Antibody design against a clostridial YhbY family RNA-binding protein

How can an antibody grip a surface where acidic side chains, lysines and a few hydrophobic residues lie side by side? Charges give up water reluctantly and need polar partners, while nonpolar patches need close-fitting cover. That is the problem posed by this site, made of helices and loops, on a YhbY family RNA-binding protein from Clostridia.

Target sequence: MITGKKRARLRAMANGIRPVVNIGKDGINETVLASIEDALEARELIKINVMENSPISIKDAIDLITEKLKAEPIQVIGKRFVIYRRSTRKPRIEV

Starting antibody Fv: VH: EVQLLESGGRLVQPGGSLTLSCAASGFTFSKYFMSWLRQAPGKGLEWVSGILPRGNLMYYAASVKGRFTISRDNSKNTLYLQMNSLTADDTAVYYCAKELGEKYGSDALAYWGQGTLVTVSS VL: DIQMTQSPSTLSASVGDRVNITCRASQSIRDFLAWYQQKPGKAPKFLMYKASTLHTGVPSRFSGSGSGTEFTLTISSLQPDDFATYYCQHYWLPPFTFGQGTKVEIK

Modelled complex:
């Protein structure tokens, strides 16, 4: 669990990043979850888009992904959300 | 307290169809991922199907995909399983189950009904 | 699909014995593993989730360990009420497959 100060820093960084994963009509399957985990390991702080055709809500997607991947929810903006997890391979963000 | 009651199990001929129901009470039904499971006589447990709280994303075991349809009516607190093209391999006690917490399918199936028997035989 | 394999299939034991049941997943399920106990003619009873967290009301003689692909259910001192069939199940992503079961019988 990250501190409030660390969370605030991550929220500020999140404003400048673009979505790297889309959740579409098939919701969250093994391929999508693997893509998210790969992106977390590469970038640590990622933005995810839930497309209009997706059957899963933003809230459901955040809860499922953060529970499965042990990631921290950082920010929700519209149909997008930001999560953080420290990389095991190449840590990049000092928090 | 959580209560789940399956119904609709009966004897059906091969190729036939059947709808099972599961009446839920004691919790806010619309917030939880729900599943159907089955157990053939003398055999192990098999997960059959699951459905998200809103009822708009469904999952199936390979053995039933294309033949079974899970659905829910959140206004009636009822879970359904429509079974088509039944074969002897579908003979089992069918259970309705609720996930432990509000985790959108990311939690264990903690609460089970008593089951309803479906027999597929000539 | 993730396959779950339990061993042994059947286990003979006496009251007071320490019993171990192994569950192996065909790929990593992290700690998304549940254990169930089932007696003949009854619905499964939920014992444990997240590999090692006991459900409310389950006796402390039950414990669980493991992560990734290898998991163990332990009964530290077998009691008469513990003769049953035990199932593991993953809940990583659907389909949520079960192991084949382990029947614990009186010796």

All structures here are modelled, and each verdict on binding is a prediction from a computed interface score, not a measurement. Numbering runs sequentially along each chain rather than by an antibody scheme. Antibody residues are marked heavy or light, and all others are the target's. The parent sequence means the best design so far.

1. What does heavy K103H + Y104K do, given that in CDR-H3 the lysine forms a salt bridge with target Glu67 and the tyrosine hydrogen-bonds to Lys59 and Asp63? The mutant is superior by the score and becomes the parent sequence. Heavy His103 only grazes Glu67, heavy Lys104 rests against Asp63, and heavy Asp107 pairs with Lys68. Heavy Leu52 also reaches Ile56, so the new contacts may outweigh those lost.

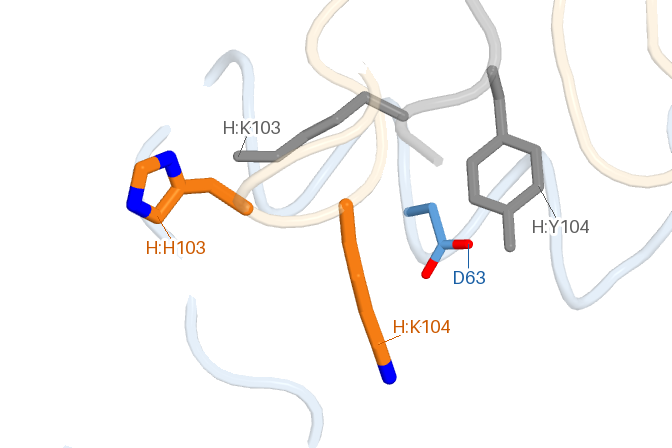
Heavy K103H + Y104K near target Asp63, with old side chains in gray overlaid on the new pose, new ones in orange and target residues in blue. The close-ups each come from a single predicted structure, whose polar contacts are dashed; the text goes by what most predictions agree on, which may be fewer bonds.

2. Light Lys50 now has no lasting contact, while light Leu93 in CDR-L3 lies against target Asn29, Glu30 and Leu33. How does light K50W + L93N fare? It is far inferior by the score. The model finds no reliable placement for the mutant, so no contacts are available to explain why.

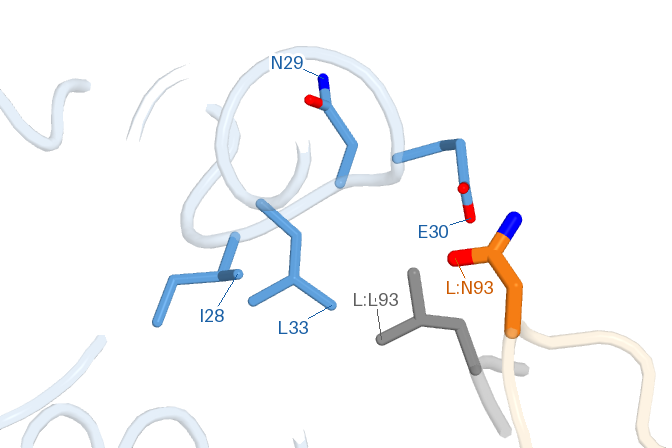
Light L93N overlaid on the parent's pose, beside target Ile28, Asn29, Glu30 and Leu33.

3. What follows from heavy L109I with light R30S + L93F, where heavy Leu109 lacks a steady partner, light Arg30 pairs with target Glu37 and light Leu93 covers the Leu33 patch? The modelled interaction gets much weaker. Light Ser30 cannot keep the salt bridge, and light Phe93 meets Ile28 instead of Leu33. Either loss could be responsible.

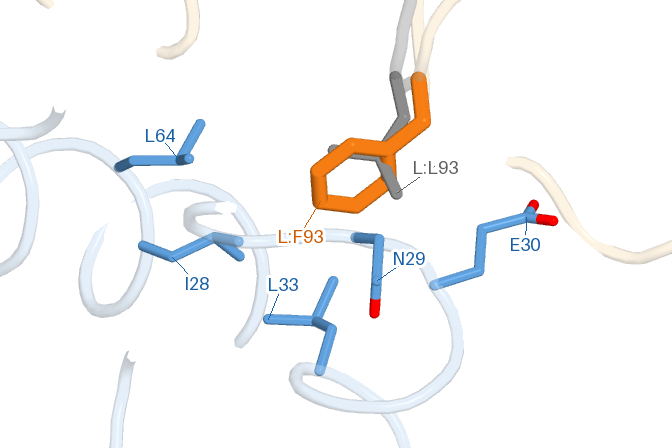
Light L93F among target Ile28, Asn29, Glu30, Leu33 and Leu64.

4. Heavy Asn56 and Leu57 in CDR-H2 both touch target Pro55, and heavy His103 brushes Glu67. What is the effect of heavy N56Q + L57E + H103W? These changes are predicted to diminish binding sharply. Heavy Glu57 stays against Pro55, but heavy Gln56 and Trp103 hardly reach the target. Looser packing and an added acid near an acidic surface are plausible costs.

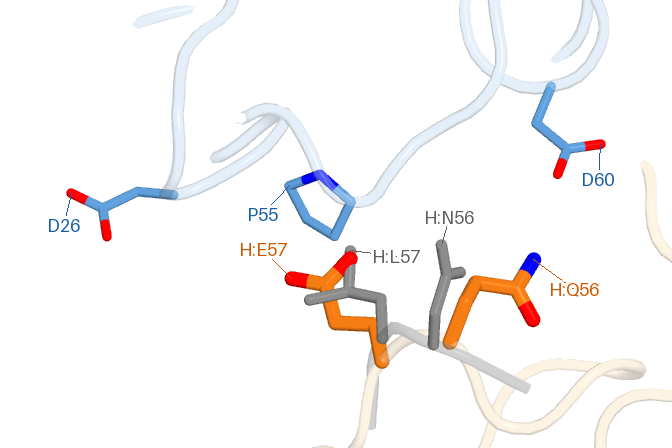
Heavy N56Q + L57E with target Asp26, Pro55 and Asp60.

5. How does heavy L57D + H103S compare, replacing the same leucine on target Pro55 and histidine near Glu67? By the score, this mutant is greatly inferior. The antibody docks differently, with heavy Asp57 pairing with Arg9 and heavy Ser103 holding no contact. Aspartate is probably a poor cover for the nonpolar proline ring.

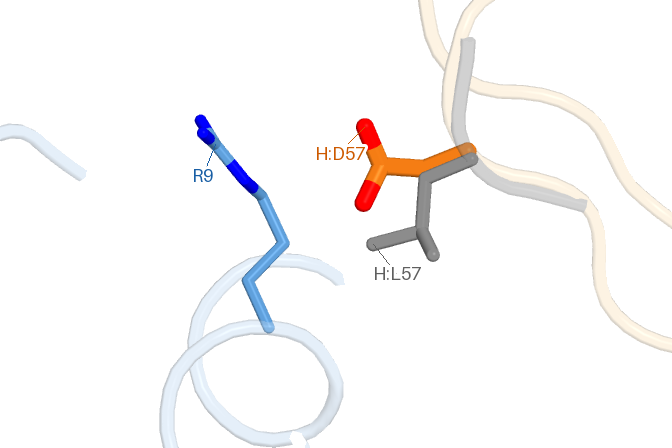
Heavy L57D and target Arg9, with the parent overlaid on the new pose.

6. Heavy Glu99 has no steady target contact, and heavy His103 only skims Glu67. What happens with heavy E99I + H103K? The modelled interaction gets stronger, and both changes enter the parent sequence. Neither new side chain holds onto the target. Heavy Leu52 gains Pro55 while a hydrogen bond and a salt bridge disappear elsewhere, so the contacts do not explain the gain.

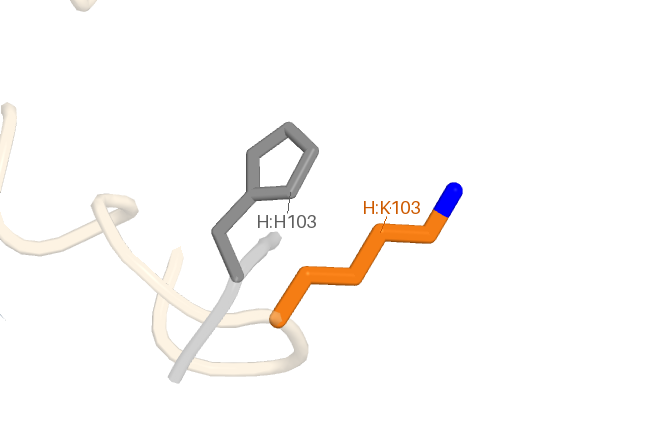
Heavy H103K, with no target residue near enough to draw.

7. What of heavy L57G with light F32Y + Y91S, when heavy Leu57 covers target Pro55, light Phe32 lies across Glu67 and Lys68, and the light Tyr91 backbone hydrogen-bonds to Lys68? Predicted binding is greatly diminished. Light Tyr32 adds a hydrogen bond to Glu67 and light Ser91 keeps the backbone bond, but heavy Gly57 scarcely meets Pro55. Removing two bulky side chains may cost more than the new bond repays.

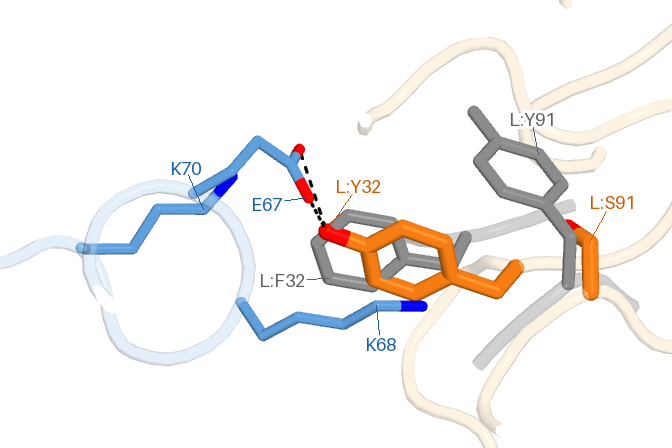
Light F32Y + Y91S beside target Glu67, Lys68 and Lys70.

8. Heavy Lys104 now just grazes target Thr66 and Glu67, while heavy Leu109 and light Phe96 lack steady contacts. Where does heavy K104Y + L109A with light F96Y land? The combination is predicted to boost binding and becomes the parent sequence. Heavy Tyr104 settles against Asp60 and Leu64, and heavy Leu52 and Pro53 also reach Asp60. The ring plausibly improves packing, though the other two changes could contribute without touching the target.

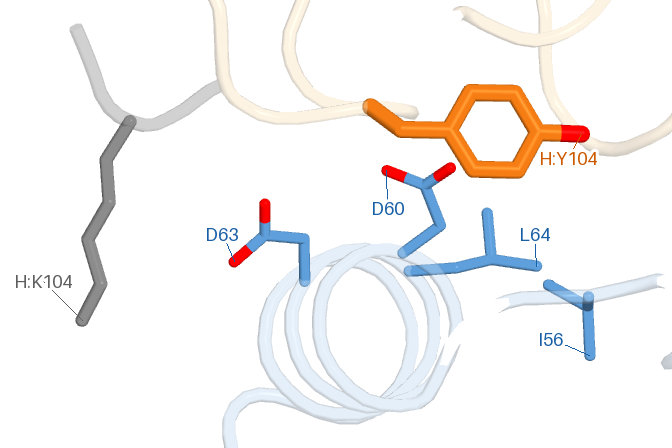
Heavy K104Y near target Ile56, Asp60, Asp63 and Leu64, with the parent overlaid on the new pose.

9. What does heavy L100P + E102P do, given that the leucine has no regular target partner and the glutamate only brushes Lys59 and Asp63? The mutant is inferior by the score. Heavy Pro102 skims Glu67 and heavy Arg54 pairs with Asp60, but heavy Leu52, Asn56 and Lys103 each lose packing. Prolines restrict the backbone and may reshape CDR-H3.

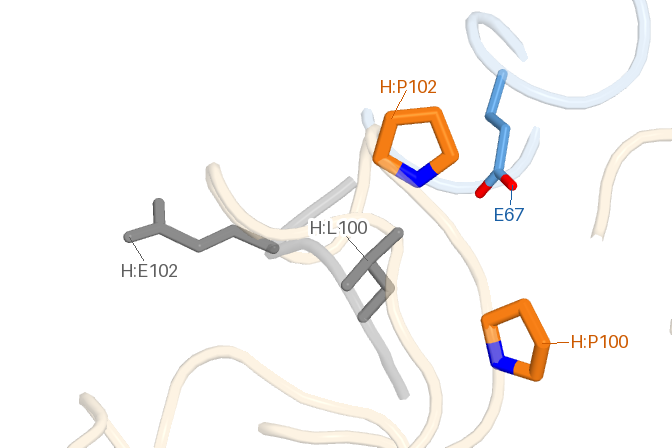
Heavy L100P + E102P and target Glu67, with the parent overlaid on the new pose.

10. Light Phe32 covers target Glu67 and Lys68, and light Tyr91 bonds to Lys68 through its backbone. How does light F32Q + Y91T perform? It leaves the modelled interaction much weaker. Both new residues hydrogen-bond to Lys68, yet heavy Leu52 and Pro53 leave Asp60. Polar bonds apparently cannot replace the bulk of this aromatic pair.

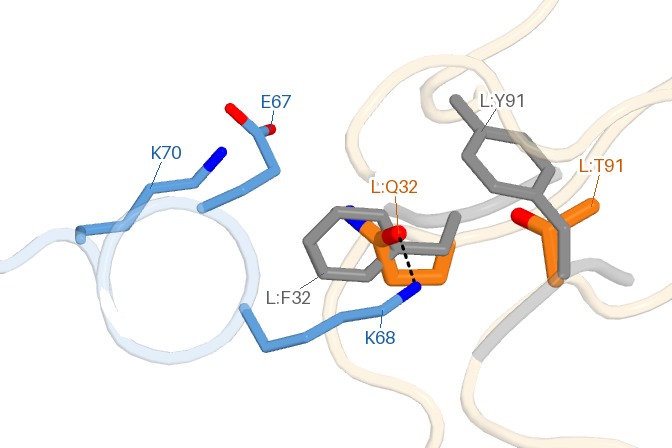
Light F32Q + Y91T with target Glu67, Lys68 and Lys70.

11. What comes of light R30N + L93T, replacing the arginine paired with target Glu37 and the leucine on Asn29, Glu30 and Leu33? The pair is predicted to diminish binding severely. Light Asn30 bonds to the Lys68 backbone, and light Thr93 retains only Glu30. The lost salt bridge and reduced nonpolar cover are both likely causes.

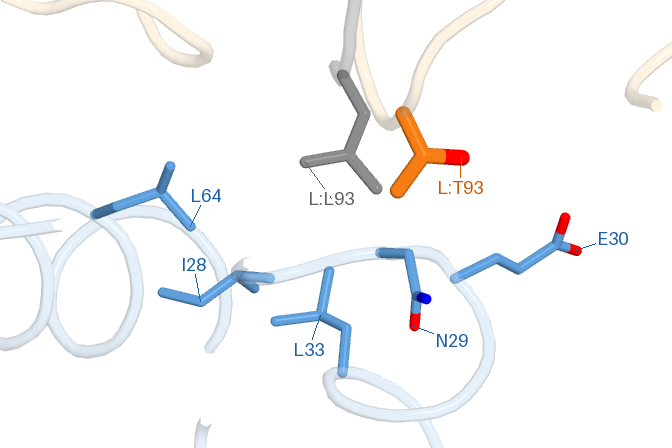
Light L93T among target Ile28, Asn29, Glu30, Leu33 and Leu64.

12. Heavy Asn56 sits against target Pro55, and light Phe32 against Glu67 and Lys68. What results from heavy N56Y with light F32S? The score marks this mutant as far inferior. Heavy Tyr56 meets Ser57 instead, light Ser32 holds no contact, and heavy Lys103 loses its salt bridge to Glu67. The grip around Glu67 seems to loosen on both chains.

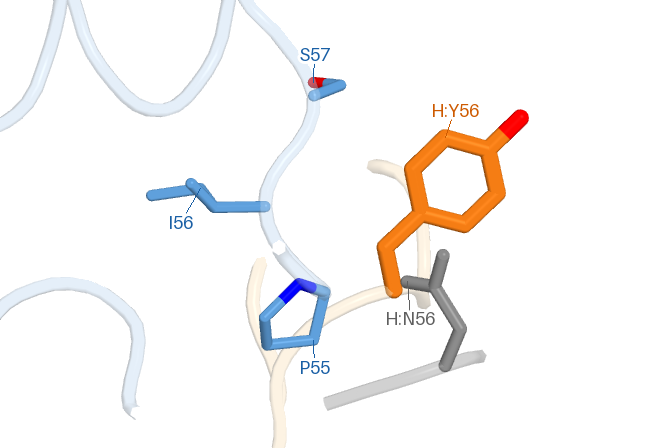
Heavy N56Y beside target Pro55, Ile56 and Ser57.

13. How does heavy L57F with light Y91D fare, altering the leucine on target Pro55 and the tyrosine whose backbone bonds to Lys68? The modelled interaction gets far weaker. No dependable pose emerges, so crowding by the new ring or a badly placed charge can only be guesses.

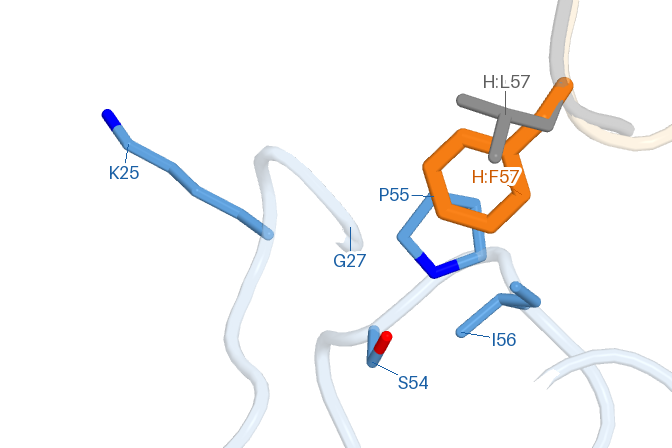
Heavy L57F overlaid on the parent's pose, near target Lys25, Gly27, Ser54, Pro55 and Ile56.

14. Heavy Asn56 touches target Pro55, heavy Tyr104 covers Asp60 and Leu64, and light Leu93 fills the Leu33 patch. What about heavy N56K + Y104H with light L93R? Predicted binding diminishes steeply. In a different pose, heavy Lys56 grazes Asp60, heavy His104 meets Ile62, Asp63 and Pro73, and light Arg93 pairs with Glu37. These contacts seem a poor trade for the earlier packing.

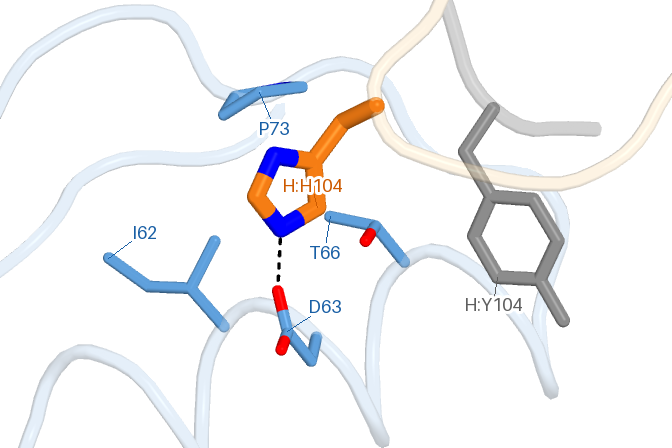
Heavy Y104H near target Ile62, Asp63, Thr66 and Pro73, with the parent overlaid on the new pose.

15. What does heavy E102G + K103S do, when the glutamate is marginal to the interface and the lysine engages target Asp63, Thr66 and Glu67? The modelled interaction gets weaker. Heavy Gly102 has no steady contact, and heavy Ser103 hydrogen-bonds to Asp60 instead. Losing lysine's reach and charge may matter in this parent, as may glycine's flexibility.

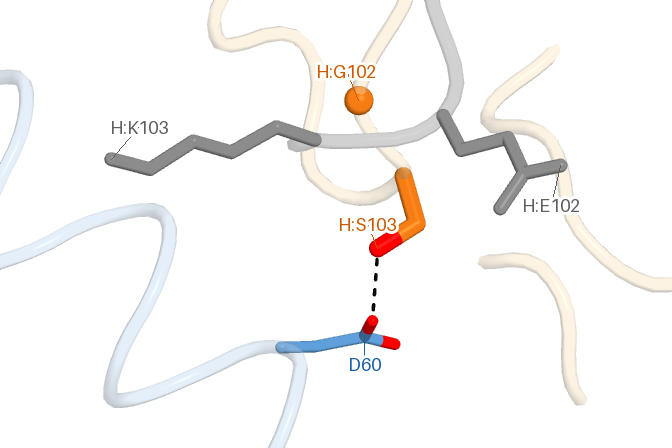
Heavy E102G + K103S and target Asp60, with the parent overlaid on the new pose.

16. Heavy Leu52 rests on target Ile56 and Asp60, heavy Lys103 pairs with Glu67, and heavy Tyr104 covers Asp60 and Leu64. How does heavy L52E + K103N + Y104L compare? It is inferior by the score, and by a wide margin. Heavy Leu104 keeps both neighbours, but heavy Asn103 retains only Asp63, and heavy Glu52 lies close to Asp60. Repulsion between those acids probably compounds the lost salt bridge.

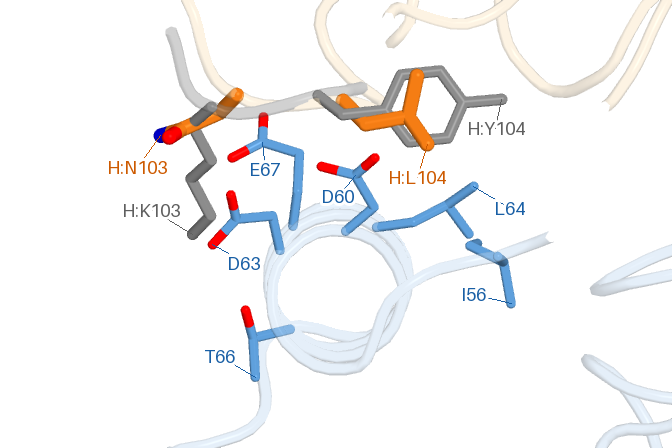
Heavy K103N + Y104L with target Ile56, Asp60, Asp63, Leu64, Thr66 and Glu67.

The best design overall is mutant 8, far superior to the start by the score and modelled with a confident interface: VH: EVQLLESGGRLVQPGGSLTLSCAASGFTFSKYFMSWLRQAPGKGLEWVSGILPRGNLMYYAASVKGRFTISRDNSKNTLYLQMNSLTADDTAVYYCAKILGEKYGSDAAAYWGQGTLVTVSS VL: DIQMTQSPSTLSASVGDRVNITCRASQSIRDFLAWYQQKPGKAPKFLMYKASTLHTGVPSRFSGSGSGTEFTLTISSLQPDDFATYYCQHYWLPPYTFGQGTKVEIK

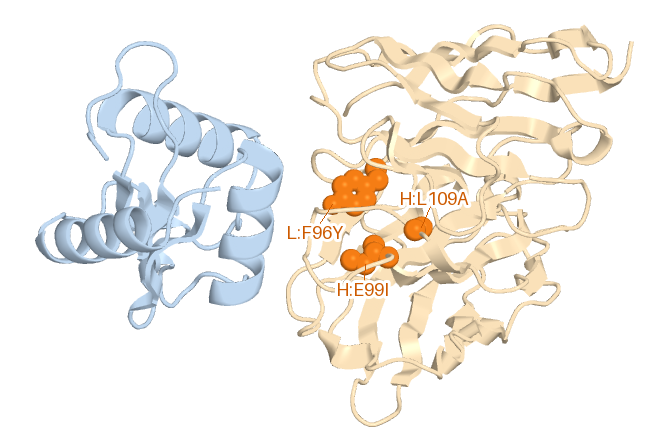
The whole final complex, with the target pale blue, the antibody pale orange and side chains that differ from the start as orange spheres.

Because heavy Lys103 and Tyr104 are restored, the net changes are heavy E99I + L109A and light F96Y. None touches the target steadily. They may help by shaping the binding loops, but no mutant isolates any one of them.

What, then, does this target want? On the light chain, the predictions favor a positive Arg30 facing target Glu37, and a mid-sized nonpolar side chain, light Leu93, over target Asn29, Glu30 and Leu33. They also favor aromatic light Phe32 and Tyr91 around target Lys68. Light Trp92, never varied, spans both patches.

On the heavy chain, they favor nonpolar Leu52 against target Ile56 and Asp60, with compact heavy Asn56 and aliphatic heavy Leu57 on target Pro55. Long, positive heavy Lys103 serves target Glu67, and aromatic heavy Tyr104 covers target Asp60 and Leu64, although earlier parents accommodate other residues at these two positions.

Since every mutant combines changes, these preferences are inferences. The predictions disfavor acids at heavy positions 52 and 57, the proline pair in CDR-H3, and giving up close packing for extra polar bonds.